The surface this binder covers is built mostly from loops, with helix and strand at its edges, and it mixes arginines and lysines with aromatic and aliphatic side chains. It belongs to an Ecp2 effector protein domain-containing protein from the fungal family Hypoxylaceae, and the sequence shown may be a single domain. All structures and outcomes here are a model's predictions, plausible but untested by experiment.

The target: MKISTFLVLAFGAVTGFGVQLSEDISDGLFTAEIGSGKLKNLEMLALHERAEPADIATTPNPQFRSRIMQRKLPVTQASCSDFLFVDSADYVQSLQKLQDYCNAGPYVKSKGIIGFKVGSSVAYMCNYGKRIQCLTDELNDDMNTLNSRCHSQQKTGFVWHKGVKKTYGRSLLTETICGNI

The starting design, a 69-residue minibinder with three helices: NEEDAEELRRLVRIARANLQEINEENEEDKDDEYYKYMREGIEDLAEDIEEAAEQGDLQELRRIVLILQ

Predicted complex (target, then binder):
Amino acid sequence: MKISTFLVLAFGAVTGFGVQLSEDISDGLFTAEIGSGKLKNLEMLALHERAEPADIATTPNPQFRSRIMQRKLPVTQASCSDFLFVDSADYVQSLQKLQDYCNAGPYVKSKGIIGFKVGSSVAYMCNYGKRIQCLTDELNDDMNTLNSRCHSQQKTGFVWHKGVKKTYGRSLLTETICGNI
Amino acid sequence: NEEDAEELRRLVRIARANLQEINEENEEDKDDEYYKYMREGIEDLAEDIEEAAEQGDLQELRRIVLILQ
Repeated sequence: MKISTFLVLAFGAVTGFGVQLSEDISDGLFTAEIGSGKLKNLEMLALHERAEPADIATTPNPQFRSRIMQRKLPVTQASCSDFLFVDSADYVQSLQKLQDYCNAGPYVKSKGIIGFKVGSSVAYMCNYGKRIQCLTDELNDDMNTLNSRCHSQQKTGFVWHKGVKKTYGRSLLTETICGNI
Repeated sequence: NEEDAEELRRLVRIARANLQEINEENEEDKDDEYYKYMREGIEDLAEDIEEAAEQGDLQELRRIVLILQ
């Protein structure tokens, strides 16, 4: 019987160390490091003061942001959980706050995670490559892909983009994120 | 006013240095679609830095420095 062979191949290829969040982190914006198996440090990253969407939308700078907003990344993989659902109210808040943060296009460290936790619900991005921006249009495209693919606006899941080495997803606090791509 | 001018010069130096660091990390694989994707974001921020510097927009420069952290 060679059952142990599958165990070796299941999660070893990428150093397959997602991050499991703990209930000990407070609600809010957080960062973590992929590959440590744990959150490295949670920081309450300062929101960009006075960088309201309305201000951005009314200045000439939105022309460059419009080019970024028109980018549509090829989907490599969209994965839906079988039976796990975010809390609808908490998820809407976590998503909206992450959208507000990523509207500015902040850079996420190599092998970094950025996310927003509200209660048991998390919206997040994984960066498996070099320092790279979190972008709200990409987040929104991927949440829409999950809504369509999972036939649910609350089922947990993620969308992997191999070409830019980024994942956007939504999860429960009890799930491991940024481990299965 | 002179405090604002000094702060402007400081923020411009920091923003340029941080963006240059990201740019240097990106230079390894110039023909790759990954490189091209990242290049677009770097060039956009470089333009934003110079525009904010020309206009003396301290709040925009502070925003850009936070983005580049």

At the outset, the binder's first helix lies by target K130 and R131, its second runs past target I132, V164 and R71, and its third meets target A104, P106 and Y107. Each mutant is made from the current lead and compared with it. The starting design is the first lead, and every swap is in the binder.

Q: What does R63L do to the strength of the complex?

A: It is predicted to strengthen it, and the mutant becomes the current lead. On the third helix, both arginine and leucine only graze target A104. The binder settles differently, and its D44 loses a salt bridge to target R67. These contacts don't explain the gain, though shedding a positive charge may help against such a basic surface.

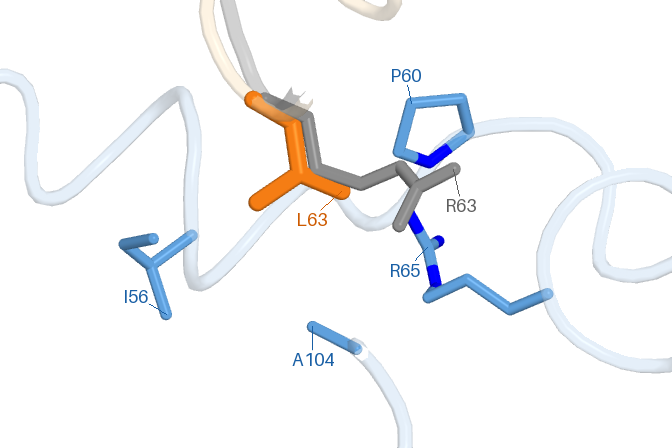
R63L near target I56, P60, R65 and A104, with the old binder laid onto the new pose, the old side chain gray, the new one orange and target residues blue. These views use one predicted model apiece and draw its polar contacts as dashes; only those that persist from model to model count as bonds in the text.

Q: In which direction does L45N shift affinity for the target?

A: Steeply downward, by prediction. L45, on the second helix, rests against target Y107, and with asparagine there the model cannot place the binder reliably. In these surroundings, the smaller, polar side chain may fail to make up for leucine's hydrophobic contact.

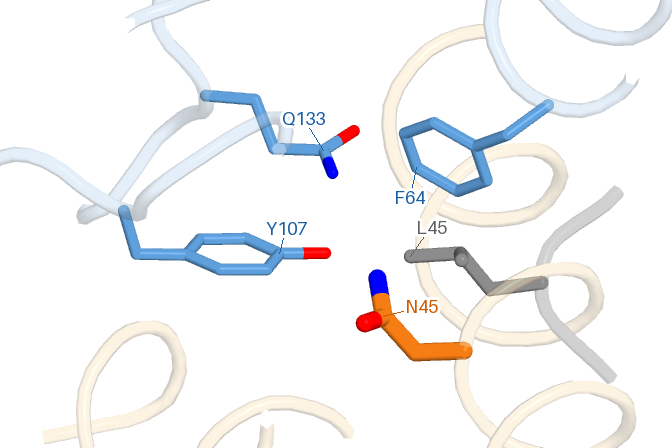
L45N with target F64, Y107 and Q133.

Q: Would ordering E21D give me a better binder than I have now?

A: No, an equivalent one is expected, so the lead stays. E21, on the first helix, forms a salt bridge with target R131, which the shorter aspartate hardly reaches. That bridge seems dispensable, perhaps because binder E25 also pairs with R131.

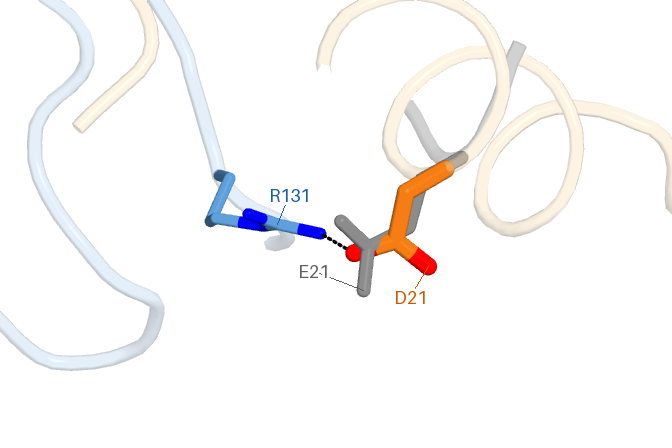
E21D beside target R131.

Q: Does binding rise after E25D/Y37F/E60I?

A: No, predicted binding falls sharply. D25 keeps a backbone hydrogen bond to target K130 but loses the salt bridge to R131. Without its hydroxyl, binder residue 37 gives up hydrogen bonds to target E138 and K166 and moves toward R67, I68 and L135. I60 finds target N61, while the binder repositions and its Y34 leaves target K130 and K165. The lost polar contacts are plausible causes, but no single swap can be blamed.

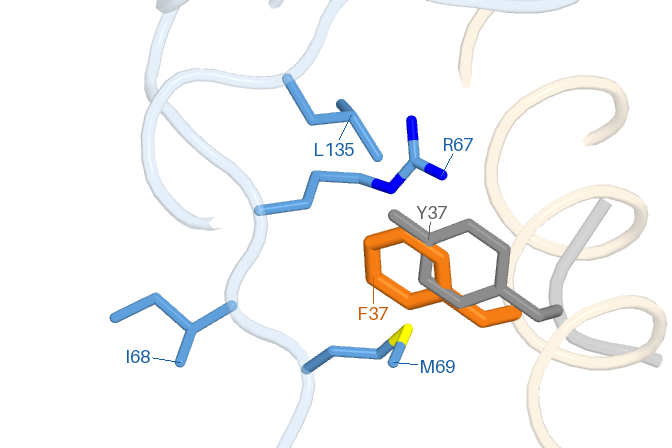
Y37F with target R67, I68, M69 and L135, the old binder laid onto the new pose.

Q: How does K30D affect the strength of the complex?

A: The model predicts a stronger complex, and K30D joins R63L in the current lead. The lysine, in the loop between the first two helices, has no lasting contact with the target. Aspartate forms a salt bridge with target K130, so the reversal probably turns a repulsion into an attraction.

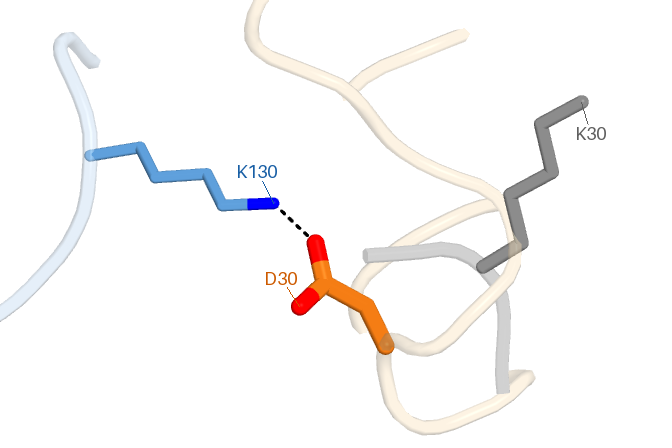
K30D beside target K130.

Q: Which way does Y34W/E60F/I67L move affinity?

A: Computed affinity drops a long way, and no dependable complex emerges. In the lead, Y34 hydrogen-bonds to the backbone of target K130 and lies against V164 and K165. I67 fits against target A104, G105 and P106, while E60 just brushes R65. A bulkier ring at 34 or different branching at 67 could spoil the fit, but the effects cannot be separated.

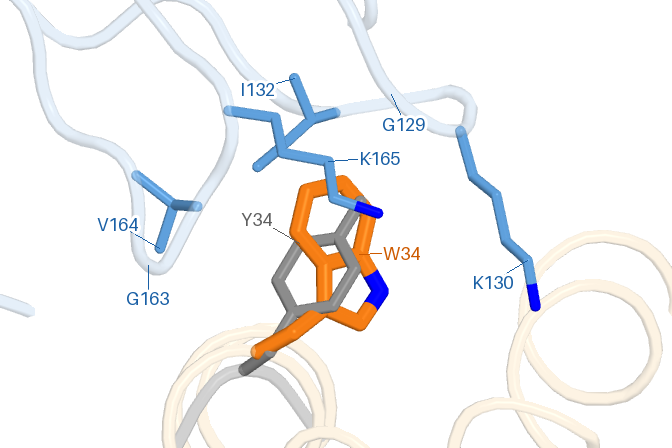
Y34W among target K130, I132, G163, V164 and K165.

Q: Would I22L/E33R/Y34F be a better binder to order?

A: No, it is predicted to be much worse, with no trustworthy placement on the target. I22 normally touches target Y107 and R131, and E33 has no stable partner. Phenylalanine at 34 lacks the hydroxyl that can bond to the target K130 backbone, and arginine at 33 adds positive charge near target lysines. Any of the swaps might contribute.

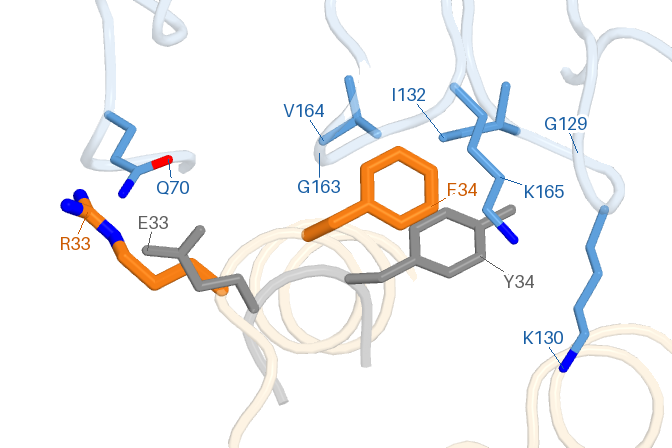
Y34F and E33R near target K130, G163, V164 and K165, with the mutant laid onto the earlier design's pose.

Q: Does binding go up with G41S/L45N/E60A?

A: Yes, it is predicted to rise, and all three swaps enter the current lead. N45 lies against target Y107 and also hydrogen-bonds to it. S41, like the glycine, only skims target Y107 and Q133, and A60 gives up a faint contact with R65. Binder Y34 gains a backbone-to-backbone hydrogen bond with target G163, although binder D30 loses its salt bridge.

L45N fared badly on its own, so its value evidently depends on context. Serine may steady the second helix better than glycine, but E60A and the earlier K30D also distinguish this mutant from that one.

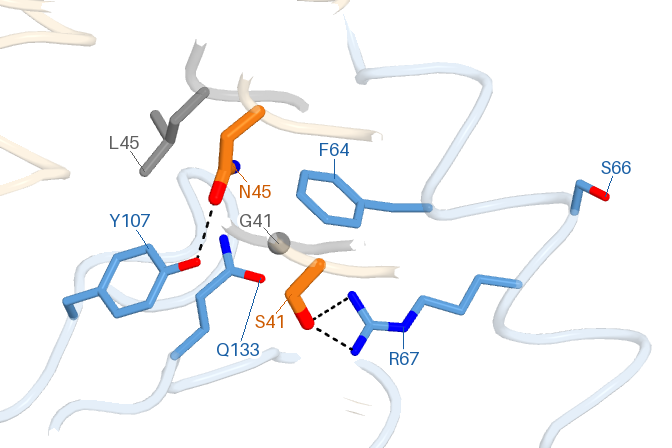
L45N and G41S with target F64, R67, Y107 and Q133.

Q: What happens to the strength of the complex with E25A?

A: It weakens greatly in the model. Alanine preserves the backbone hydrogen bond to target K130 but cannot form the salt bridge to R131. The binder moves, losing the bond from its Y34 to target G163 and the close fit of its N45 against target Y107. This lone swap suggests that the glutamate holds the first helix in place, consistent with the earlier mutant containing E25D.

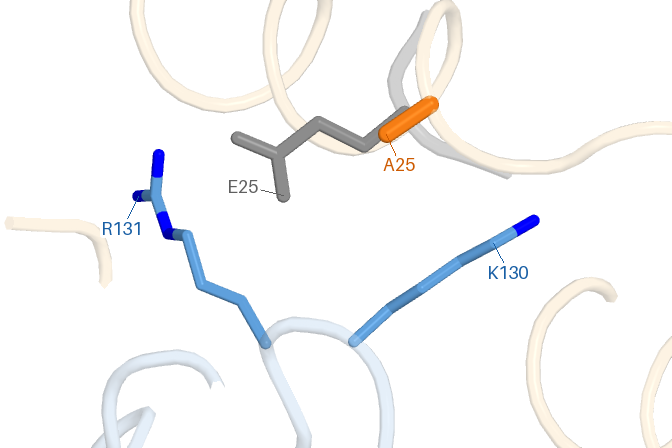
E25A with target K130 and R131.

Q: Where does M38F/N45T/I67M send affinity?

A: Far downward, according to the prediction. M38 sits against target I132, whereas phenylalanine leaves it and only grazes R131. T45 hydrogen-bonds to target Y107 and Q133, and M67 keeps the isoleucine's contacts while adding G105. Elsewhere, binder E21 loses target R131 and binder Y34 loses its bond to G163. The new contacts evidently do not compensate, and the vacated I132 contact is one possible cause.

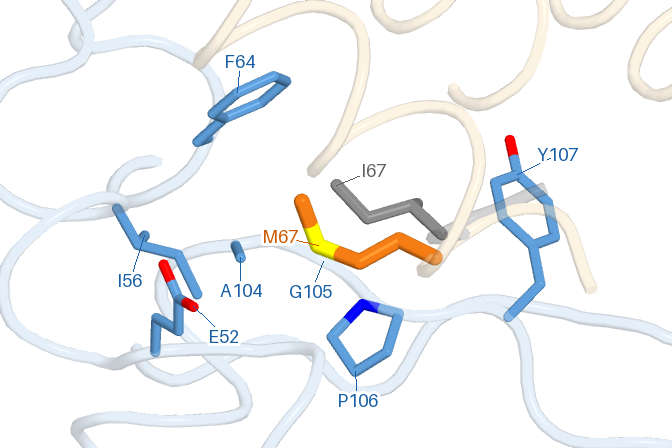
I67M with target I56, F64, A104, G105, P106 and Y107.

Q: If I order I22L, do I get a better binder?

A: No, the prediction is a worse one. Leucine still touches target Y107 and adds R131, but the nearby polar contacts rearrange. Binder E21 loses its salt bridge, binder E25 and Y34 lose their hydrogen bonds to target K130, and Y34 bonds to the R131 backbone instead. Isoleucine's branching probably sets the spacing that those K130 bonds need.

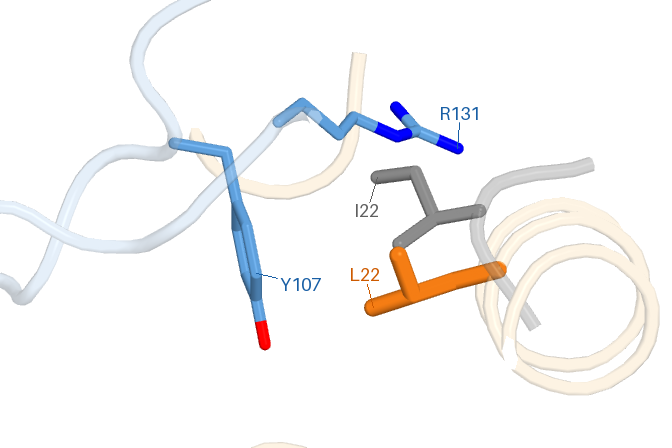
I22L with target Y107 and R131.

Q: Is binding higher after I22K/E33K/E40L?

A: No, predicted binding is far lower, and the model finds no convincing arrangement. In the lead, I22 contacts target Y107, E33 lies against P74 and G163, and E40 forms a salt bridge with R71. Together the swaps add lysines and remove acids opposite a basic surface, so repulsion is a reasonable guess, though their shares are unknown.

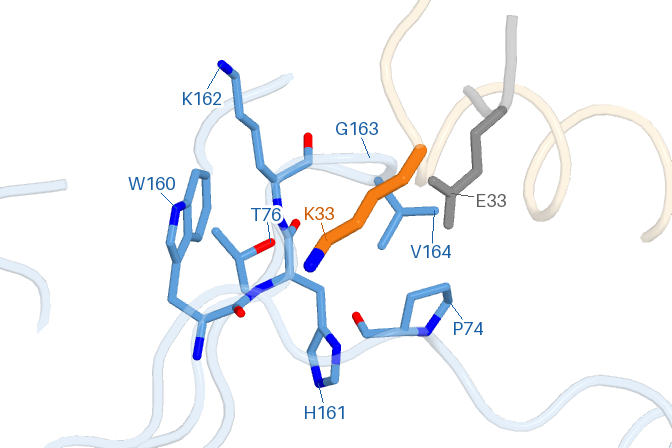
E33K near target P74, K162, G163 and V164, with the mutant laid onto the earlier design's pose.

Q: What does E47D do to the strength of the complex?

A: Nothing notable is predicted, and the lead stays. Neither acid at this second-helix position holds a contact with the target, and the charge is unchanged. Binder Y34 loses its bond to target G163, which suggests that this bond alone matters little.

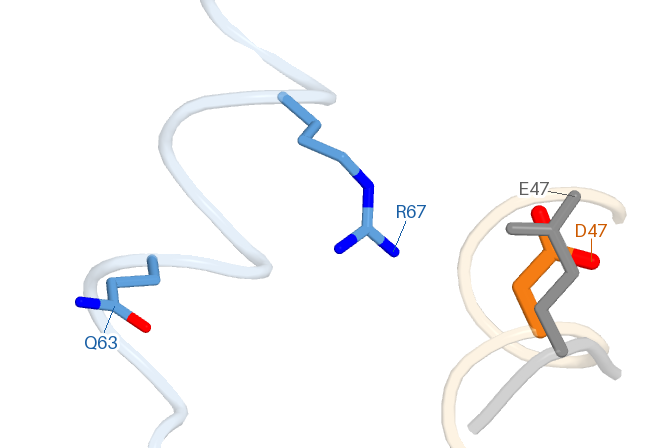
E47D near target Q63 and R67.

Q: In which direction does D44E shift affinity?

A: In neither, as computed affinity is about the same, so the swap is not kept. Aspartate hardly reaches target R67, while the longer glutamate lies against it without forming a salt bridge. Either acid seems acceptable here.

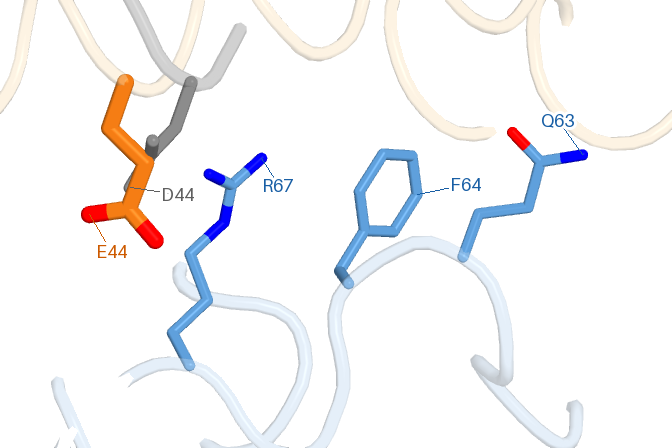
D44E with target Q63, F64 and R67.

Q: Would ordering E21D/S41E/L68A improve on the binder I have?

A: No, a much worse binder is expected. D21 again loses the salt bridge to target R131, E41 presses against Q133, and A68 retains only a trace of leucine's contact with Y107. Binder N45 also loses its close fit against that ring. Since E21D was neutral earlier, suspicion falls on crowding at 41, lost hydrophobic contact at 68, or both.

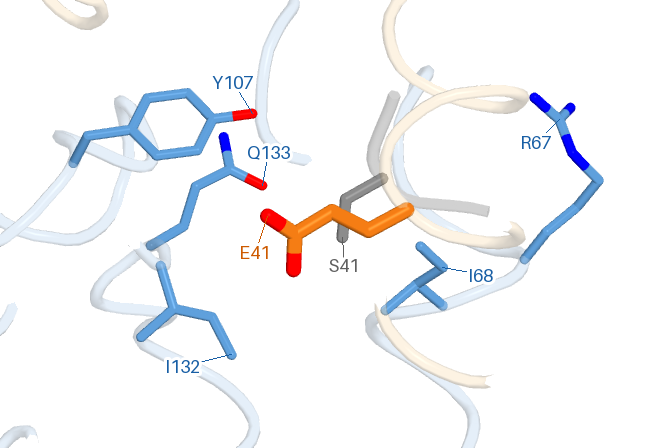
S41E with target R67, Y107, I132 and Q133.

Q: Does binding rise after S41Y/D48H/L66I?

A: No, it falls steeply in the model. Y41 reaches target Q133 and L135, and H48 leans on F64, which the aspartate only brushed. I66 gives up leucine's contact with target L47 and just grazes I56. As with the previous mutant, a larger residue at 41 coincides with binder N45 losing its fit against target Y107. This hints at limited room, although neither mutant isolates that swap.

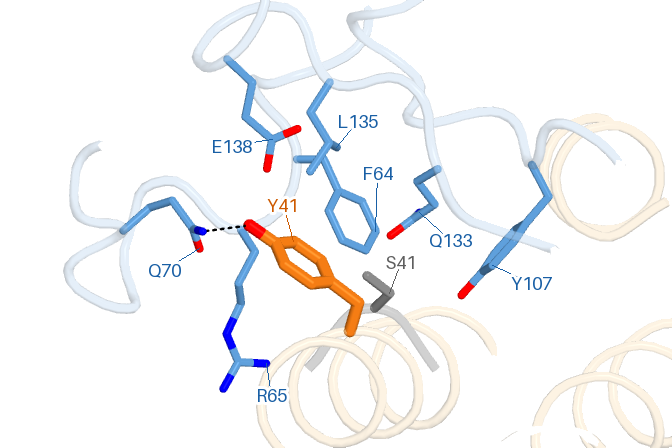
S41Y with target F64, Y107, Q133 and L135.

Q: How does E21K/E25K/E33R change the strength of the complex?

A: The complex is predicted to be far weaker, with no reliable binding arrangement. E21 and E25 both pair with target R131, and E33 sits by P74 and G163. Making all three basic removes the salt bridges and probably repels target K130 and R131. Given the result for E25A, losing E25 might be enough by itself.

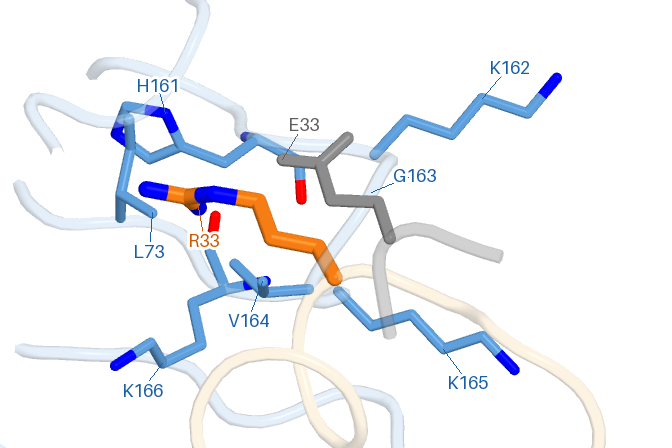
E33R near target L73, K162, G163 and K165, with the mutant laid onto the earlier design's pose.

Q: Which way does E33A move affinity?

A: Neither way, by prediction, so the lead stays. Alanine loses the glutamate's contact with target P74 and only skims G163, at no apparent cost. The glutamate therefore seems optional. Whether a positive charge is tolerated here remains open, because lysine and arginine always came with other swaps.

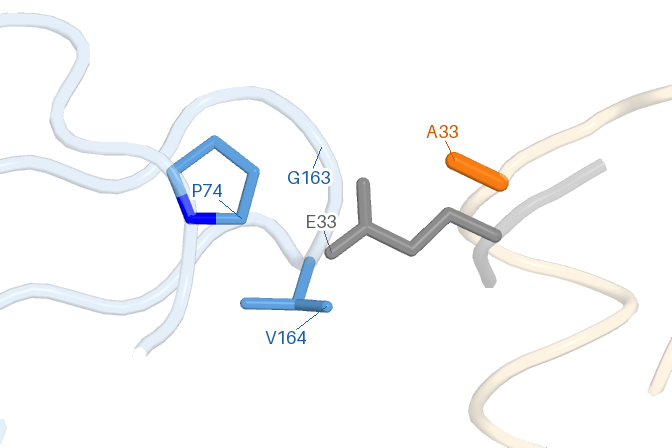
E33A with target P74, G163 and V164.

The best design overall carries K30D/G41S/L45N/E60A/R63L. It is predicted to bind far better than the starting design, and the model is confident of its interface.

Its sequence: NEEDAEELRRLVRIARANLQEINEENEEDDDDEYYKYMRESIEDNAEDIEEAAEQGDLQALRLIVLILQ

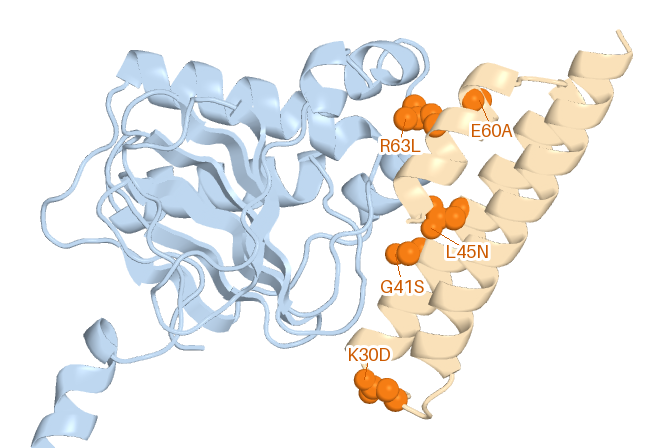
The final complex, with the target pale blue, the binder pale orange and the side chains that differ from the start shown as orange spheres.

Against this target, the predictions favor acidic side chains facing the basic loop at K130 and R131. The clearest case is glutamate at binder position 25, whereas position 21 tolerates aspartate. Aspartate is preferred to lysine at 30, although its salt bridge does not persist. Binder E40 supplies another salt bridge, to target R71.

They also favor a close fit around target Y107, from isoleucine at binder position 22, leucine at 68 and asparagine at 45, the last only in the company of S41, A60 and D30. Binder I67 lies against target A104 and P106 and bonds backbone to backbone with Y107, while binder L63 and L66 cover target I56 and L47.

On the second helix, the favored design keeps Y34 bonded to the target K130 backbone, Y37 bonded to target E138 and K166, and M38 against target I132. These three were changed only in combinations, so their individual importance is less certain. Binder positions 33, 44 and 47 accept the mild swaps tried.

The predictions argue against removing the acid at binder position 25 or using leucine at 22 and, more tentatively, against enlarging 41 or adding positive charge opposite the target's lysines and arginines.